User: The target is a bacterial flavin reductase.

Target sequence: MGRFATGVTVVTSRHRGHDVALTVASMTSVSLDPLLLMVSLHDEARVLEGIEAGEPWGVSVLPASHRGLATWLGEPGRPLHNQLARVSHRRGEVVDVALIDDALAAFECRTFAVHPGGDHAVVLGEVVAVHASPTDAPALVHYRGALGELR

Starting minibinder sequence: SNREFLAVFLGVEILAIVTLLREYPGALSEEDKEELIEEARELKRMLREAIKGYEGDEAIKRFFARVLRS

Co-folded model of the target and the binder:
Amino acid sequence: MGRFATGVTVVTSRHRGHDVALTVASMTSVSLDPLLLMVSLHDEARVLEGIEAGEPWGVSVLPASHRGLATWLGEPGRPLHNQLARVSHRRGEVVDVALIDDALAAFECRTFAVHPGGDHAVVLGEVVAVHASPTDAPALVHYRGALGELR
Amino acid sequence: SNREFLAVFLGVEILAIVTLLREYPGALSEEDKEELIEEARELKRMLREAIKGYEGDEAIKRFFARVLRS
């Protein structure tokens, strides 16, 4: 099993009329019928507020070139407004959420279930659209055994 | 479709593993490298099965081809 290496994603949603986003290092396929994926979001995330209010959401799998925006969108305490002002994105095909431009792949989701997990929420999403890029870009990765140790 | 989702999900997992192996080998023990290589091989086998006969979106087809070449 590949539990020691993950791609880096950005989860996007809407909250009080604003695009909200959070960098997440975990995403898991859960079911093919219905089509479900899972993300784990810290309980203070603005993106979780939108999700719990019933807003749809997106998951964008980032290429290595997006390390900078991944770092920014992972920072705590970001204001509610303008989270994506300097982030190139487009709107989802099925739901009105941001999908990060140049992502290797992206998924559009409606919430299937939200479960508490201590200081995180486990969010299950029904996948309503799937996107993939033909570009030949390397992935942005997070690796469990190395605490951000890039050469 | 269910098939597109599975295949794209497998593809992104494969790309993450391949990127880690290629760009960050110093972060990996030899045992970790062996496990990741074997996992990537297995995931590629699963991807080939999942996309057998796929006639859908051209961008997604190119993504699969790129992943399998990685």

Expert: All structures here are computed, as is every verdict on whether binding rises, falls or holds; nothing is measured.

User: I'm thinking about A16→N + P25→Q + A27→W + E39→F for the binder. Worth it?

Expert: Probably not; binding is predicted to fall. In the binder's first helix, A16 grazes target T6, G7, A139 and V141, while N16 rests on V141. Loop residue W27 reaches target A146 and L150, F39 in the second helix meets target M1, and position 25 stays out of contact. The added packing doesn't explain the decline, though partly burying a polar asparagine could carry a cost.

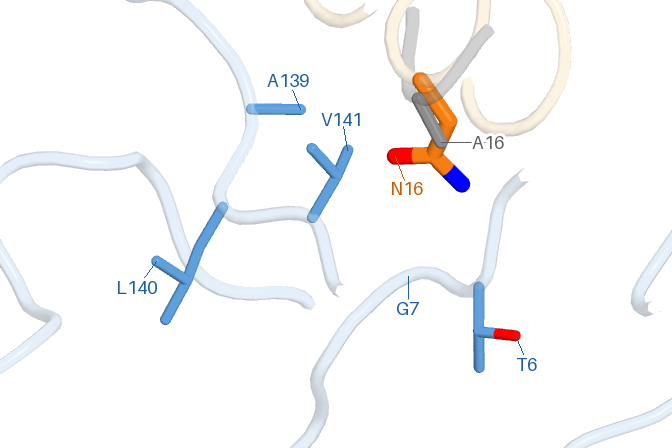
A16→N near target T6, G7, A139 and V141, with the old side chain gray, the new one orange and the target's residues blue. In every panel, a dashed line is a polar contact in that particular model; the text counts only contacts that most of the models share.

User: Would F5→I + E23→W + A59→I + R62→M make the binder better?

Expert: Probably not; predicted binding looks unchanged. F5, in the first helix, covers a largely hydrophobic target patch: S29, L32, L35, L37, F107, V127 and V130. The smaller isoleucine keeps only L35, V127 and V130, but binder F9 picks up L37 and F107, which may compensate. W23 just brushes target P138, and third-helix positions 59 and 62 still lie against target P134.

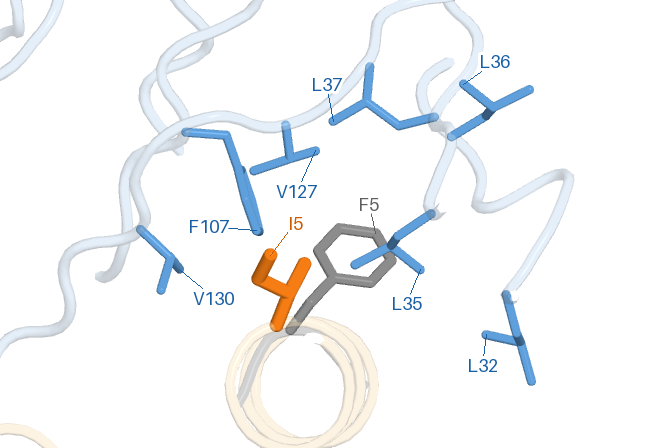
F5→I among target L32, L35, L37, F107, V127 and V130.

User: Would A27→L + L28→F likely compromise the binder's hold on the target?

Expert: Yes, the prediction is a looser hold. Both loop positions go from skimming target Y143 to packing against it, but binder Y24 loses its hydrogen bond to target R67. The bulkier pair may shift the loop unfavorably.

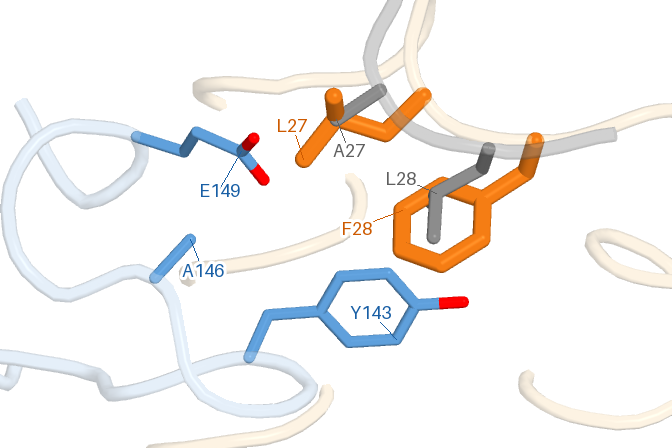
A27→L + L28→F beside target Y143, A146 and E149.

User: If F5→Y + F63→L were made, would you call the result a stronger or weaker binder?

Expert: Neither; it is predicted to be comparable. Y5 retains most of the phenylalanine's packing and adds hydrogen bonds to target S29 and the L36 backbone. In the third helix, L63 hardly reaches target A132, where F63 sits snugly, and binder R66 loses its salt bridge to target D136. Gains and losses may cancel.

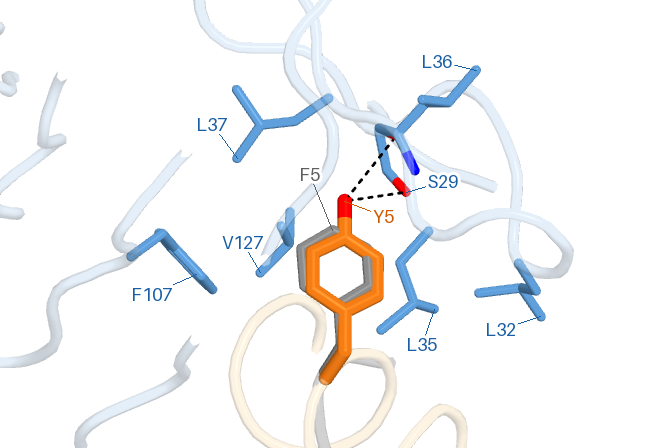
F5→Y with target S29, L32, L35, L36 and F107.

User: Is R22→Y + E39→G worth making?

Expert: Probably not; weaker binding is expected. Binder R22 gives up a faint touch on target P138, and E39 its faint touches on target M1 and G2. Binder E13 even gains a salt bridge to target R3, so the contacts explain little. Glycine tends to destabilize helices and might loosen the second one.

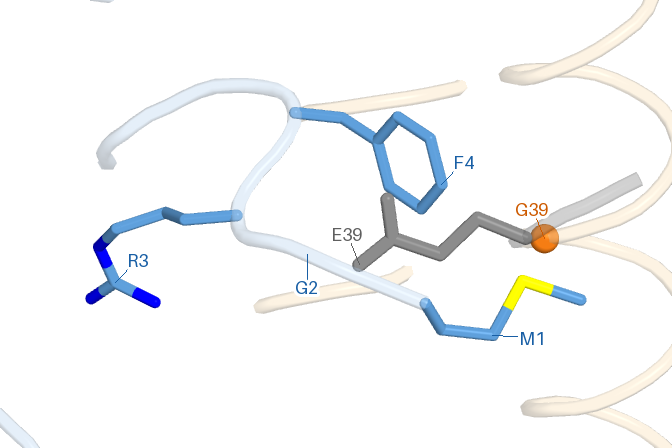
E39→G near target M1, G2, R3 and F4.

User: Would E39→R + F63→D improve the binder?

Expert: Probably not; it looks far worse in the predictions. The ring that lies on target A132 becomes a short, charged side chain that only skims A132, S133 and P134. Binder A59 and R62 come off P134, and R66 loses its hydrogen bond to the target's A137 backbone. This suggests a poorly seated third helix, although R39 also brings a like charge near target R3.

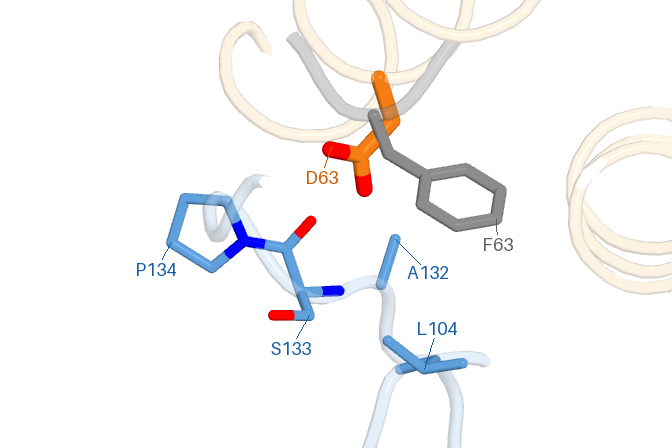
F63→D facing target L104, A132, S133 and P134.

User: Is F9→Q + T19→D likely to compromise the hold?

Expert: Yes, a weaker hold is predicted. F9, in the first helix, presses on target M27, T28 and S29, which glutamine scarcely touches. Further along, D19 keeps the threonine's hydrogen bond to the target's A139 backbone but trades packing on V141 for P138. Lost hydrophobic coverage is a plausible cause, at either position.

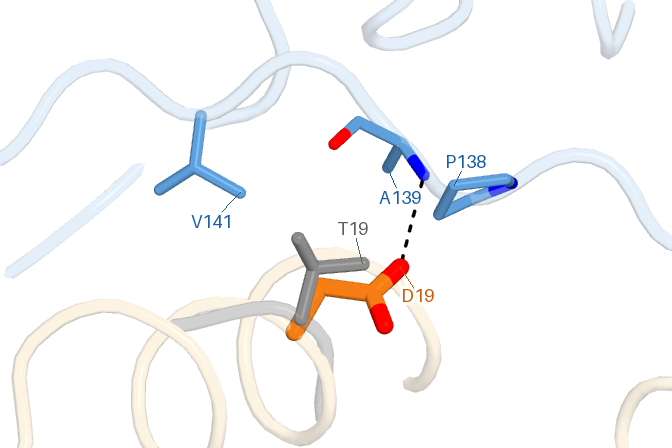
T19→D next to target P138, A139 and V141.

User: With E4→Q + L20→A, is the binder stronger or weaker?

Expert: Neither, by the predictions. Position 4 only grazes target V130 either way. A20 still contacts target Y143 and adds a hydrogen bond to it through its own backbone, while binder Y24 slips off target V141. The leucine's bulk seems dispensable.

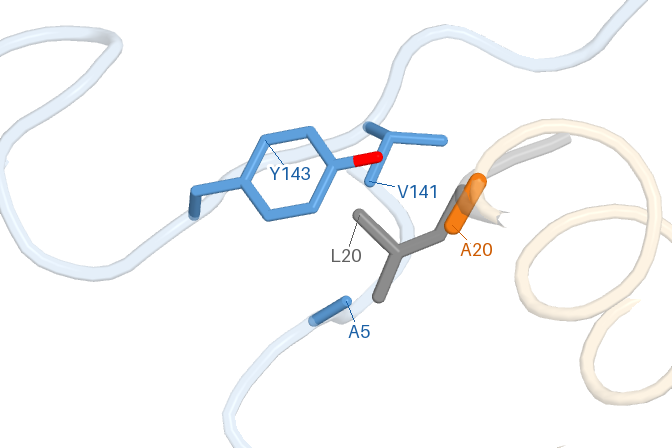
L20→A near target A5, V141 and Y143.

User: I'm considering S1→D + E4→Q + A59→G + I60→L. Worth it?

Expert: Probably not; a drop in binding is predicted. Binder positions 1 and 4 remain marginal, near target L35 and V130. L60 packs on target A132 more than isoleucine does, but G59 lacks the methyl group that rests on target P134. That loss, or glycine's flexibility within a helix, may outweigh the gain.

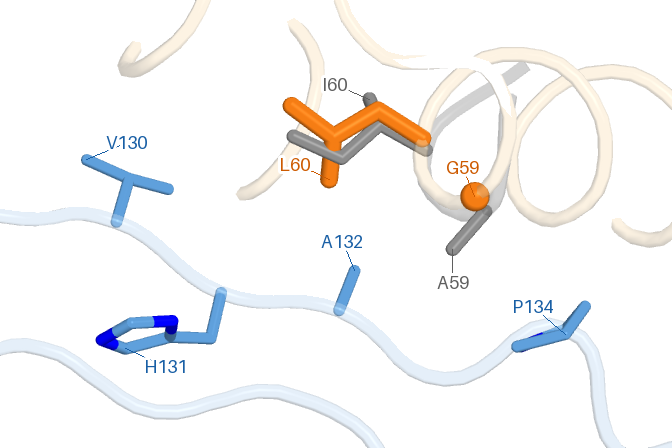
A59→G + I60→L opposite target V130, H131, A132 and P134.

User: Would E13→Q + L15→F + I60→M + F63→L make a better binder?

Expert: Probably not; it is predicted to be far worse, and the model finds no reliable way to place it on the target. Beforehand, E13 has no steady contact, L15 and I60 touch the target only lightly, and F63 lies on target A132. F63→L also appears in a neutral candidate, so it is hard to blame alone. Reshaping several hydrophobic side chains together might disturb how the helices fit.

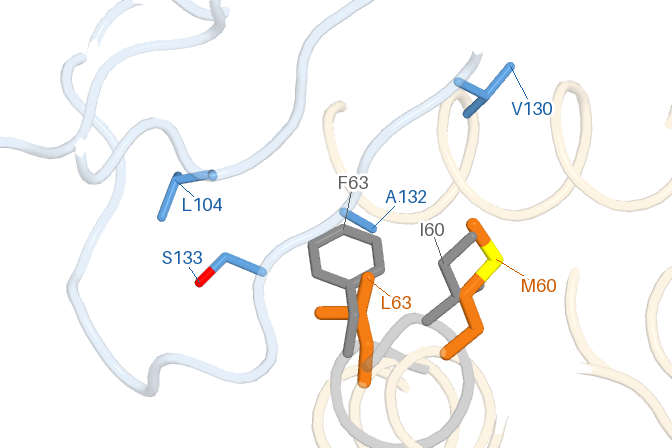
F63→L + I60→M with target L104, V130, A132 and S133.

User: Would A16→Q + L36→F + E39→A + R66→E put the hold at risk?

Expert: Yes, the computed hold is much weaker. Binder R66 forms a salt bridge with target D136 and hydrogen bonds to the T135 and A137 backbone. Glutamate loses these, merely resting on T135, and puts negative charge near D136. That is a likely contributor, though not isolated. Meanwhile Q16 packs on target G7 and V141, F36 brushes target F4, and A39 contacts nothing steadily.

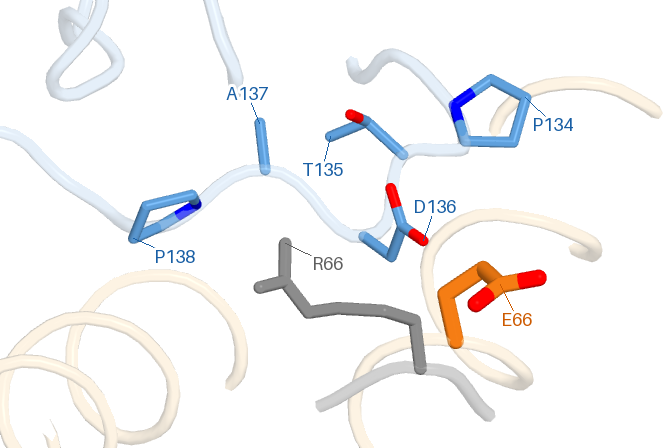
R66→E alongside target P134, T135, D136, A137 and P138.

User: Would you call the binder stronger or weaker after I17→K + Y24→N?

Expert: Neither; similar binding is expected. Position 17 has no lasting target contact before or after. In the loop, N24 gives up the tyrosine's hydrogen bond to target R67 and its packing on V141. Those contacts appear expendable, so losing the R67 bond is a poor explanation for the A27→L + L28→F result.

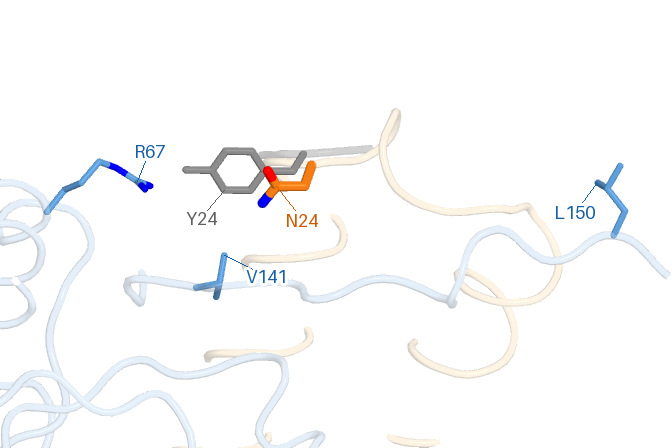
Y24→N near target R67, V141 and L150.

User: What about N2→R + T19→E + A27→E + R62→L? Worth it?

Expert: Probably, yes. A gain in binding is predicted, and this becomes the best design so far. At the start of the first helix, R2 keeps the asparagine's hydrogen bond to the target's L32 backbone, packs along L32, D33 and L35, and forms a salt bridge with D33. E27 packs on target Y143 and hydrogen-bonds to it through its own backbone. E19 stays on target A139 and V141 without the threonine's hydrogen bond, and L62 stays on target P134. The new charge pair is an appealing explanation, but the mutations share the credit.

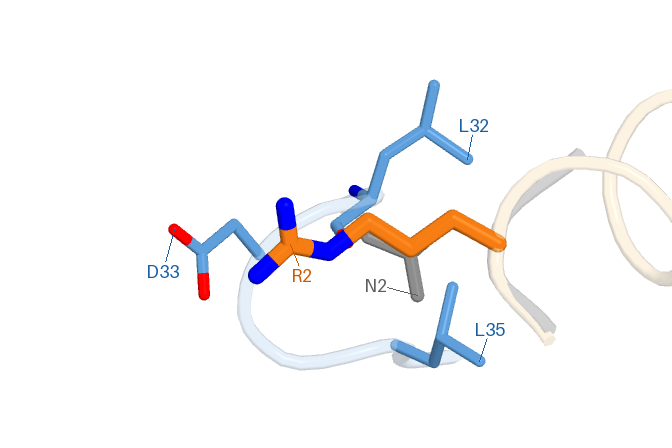
N2→R beside target L32, D33 and L35.

User: On top of those, would L20→T + I51→T make the binder better?

Expert: Probably, yes. Predicted binding improves, so both mutations join the best design so far. In the preceding design L20 lies against target T6 and Y143, whereas the smaller threonine settles on target A5. Position 51, in the second helix, stays off the interface. The contacts give no clear reason for the gain; subtly different seating is one possibility.

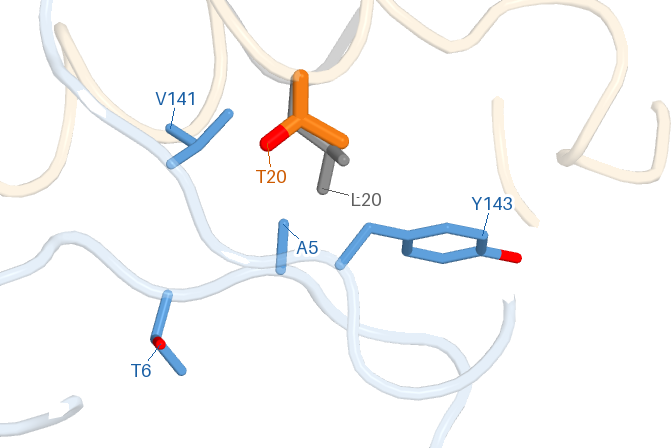
L20→T among target A5, T6, V141 and Y143.

User: Would adding F9→M + A59→N likely compromise the hold?

Expert: Unlikely; the modelled hold stays about the same. Methionine covers target M27, T28 and S29 as phenylalanine does, and also reaches F107. N59 remains on target P134. A flexible hydrophobic side chain seems able to replace the ring at position 9. Neither mutation is kept.

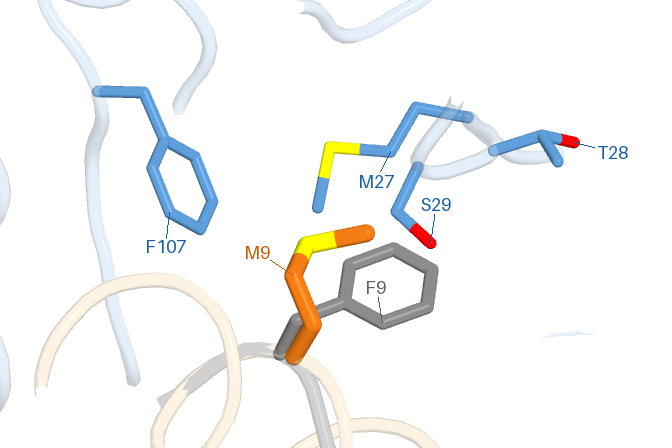
F9→M against target M27, T28, S29 and F107.

User: If V8→A + V12→A + R22→K + E27→D were made, would the binder be stronger or weaker?

Expert: Neither; the prediction is comparable to the best design so far. In the first helix, A8 keeps target F107 but lets go of V130 and A132, while A12 still meets target V61. D27 preserves the glutamate's contacts with target Y143, and position 22 stays clear of the target. Binder E4 and F63 gain packing on target V130 and L104 respectively, perhaps offsetting the smaller side chains.

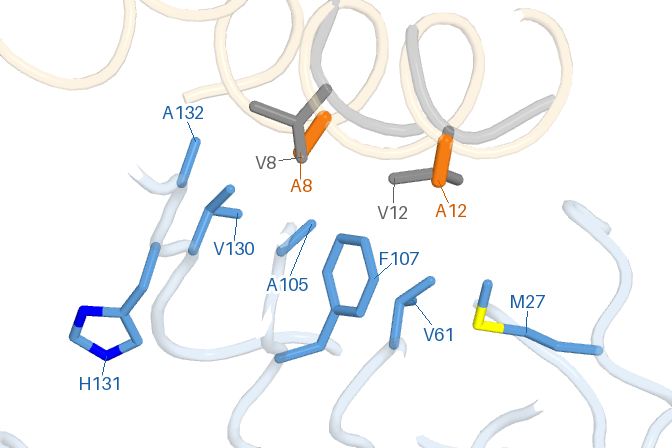
V8→A + V12→A facing target V61, F107, V130 and A132.

User: I'm thinking about F9→M + T20→A. Worth it?

Expert: Not for binding; no change is expected. M9 again adds target F107 to the phenylalanine's contacts. A20 only grazes target A5 and V141, and binder Y24 comes off V141. Threonine's packing on A5 therefore doesn't look essential, unless methionine makes up for its loss.

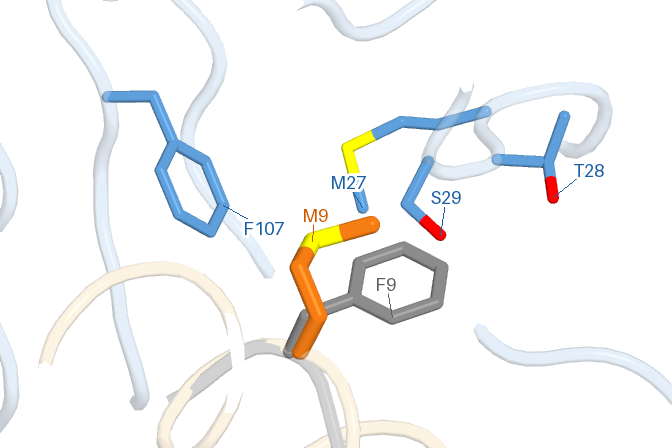
F9→M, from the candidate with T20→A, beside target M27, T28, S29 and F107.

User: Which design comes out best overall?

Expert: The predictions favor the starting binder with N2→R + T19→E + L20→T + A27→E + I51→T + R62→L, and its interface is modelled with confidence.

Final sequence: SRREFLAVFLGVEILAIVETLREYPGELSEEDKEELIEEARELKRMLREATKGYEGDEAIKLFFARVLRS

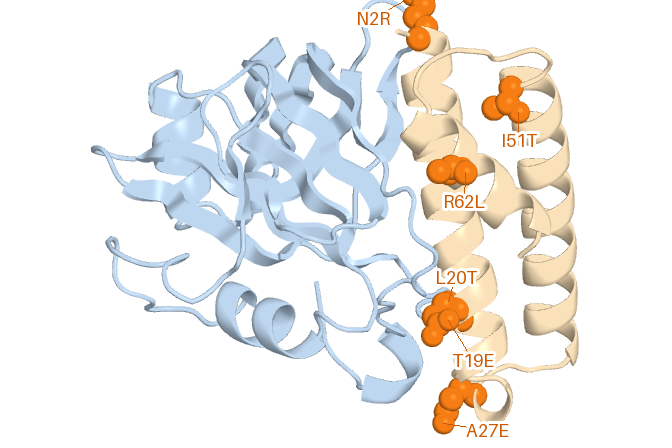
The whole final complex, with the target pale blue, the binder pale orange and side chains that differ from the start as orange spheres.

User: What does this target want from a binder?

Expert: Every candidate combines mutations, so preferences at single positions are inferences. The predictions favor a first helix with a hydrophobic face. Binder F5 covers the target patch around L35, F107 and V130, and F9 covers target M27 to S29. Isoleucine or tyrosine at 5, methionine at 9 and alanine at 8 and 12 all appear tolerated.

The third helix appears to need hydrophobic bulk at 63, preferably phenylalanine, against target A132, with positions 59 and 62 resting on target P134. Positive charges suit the acidic target residues on either side: binder R2 by D33, and R66 by D136. The favored design also has glutamate at 19 on target A139 and V141, a small residue at 20, and an acidic one at 27 by target Y143.

Candidates predicted to bind less well suggest avoiding negative charge at binder 63 or 66, glutamine at 9, amides at 16, large hydrophobic residues at 27 and glycine inside the helices. Every candidate replacing E39 also fares worse, although its contacts don't show why.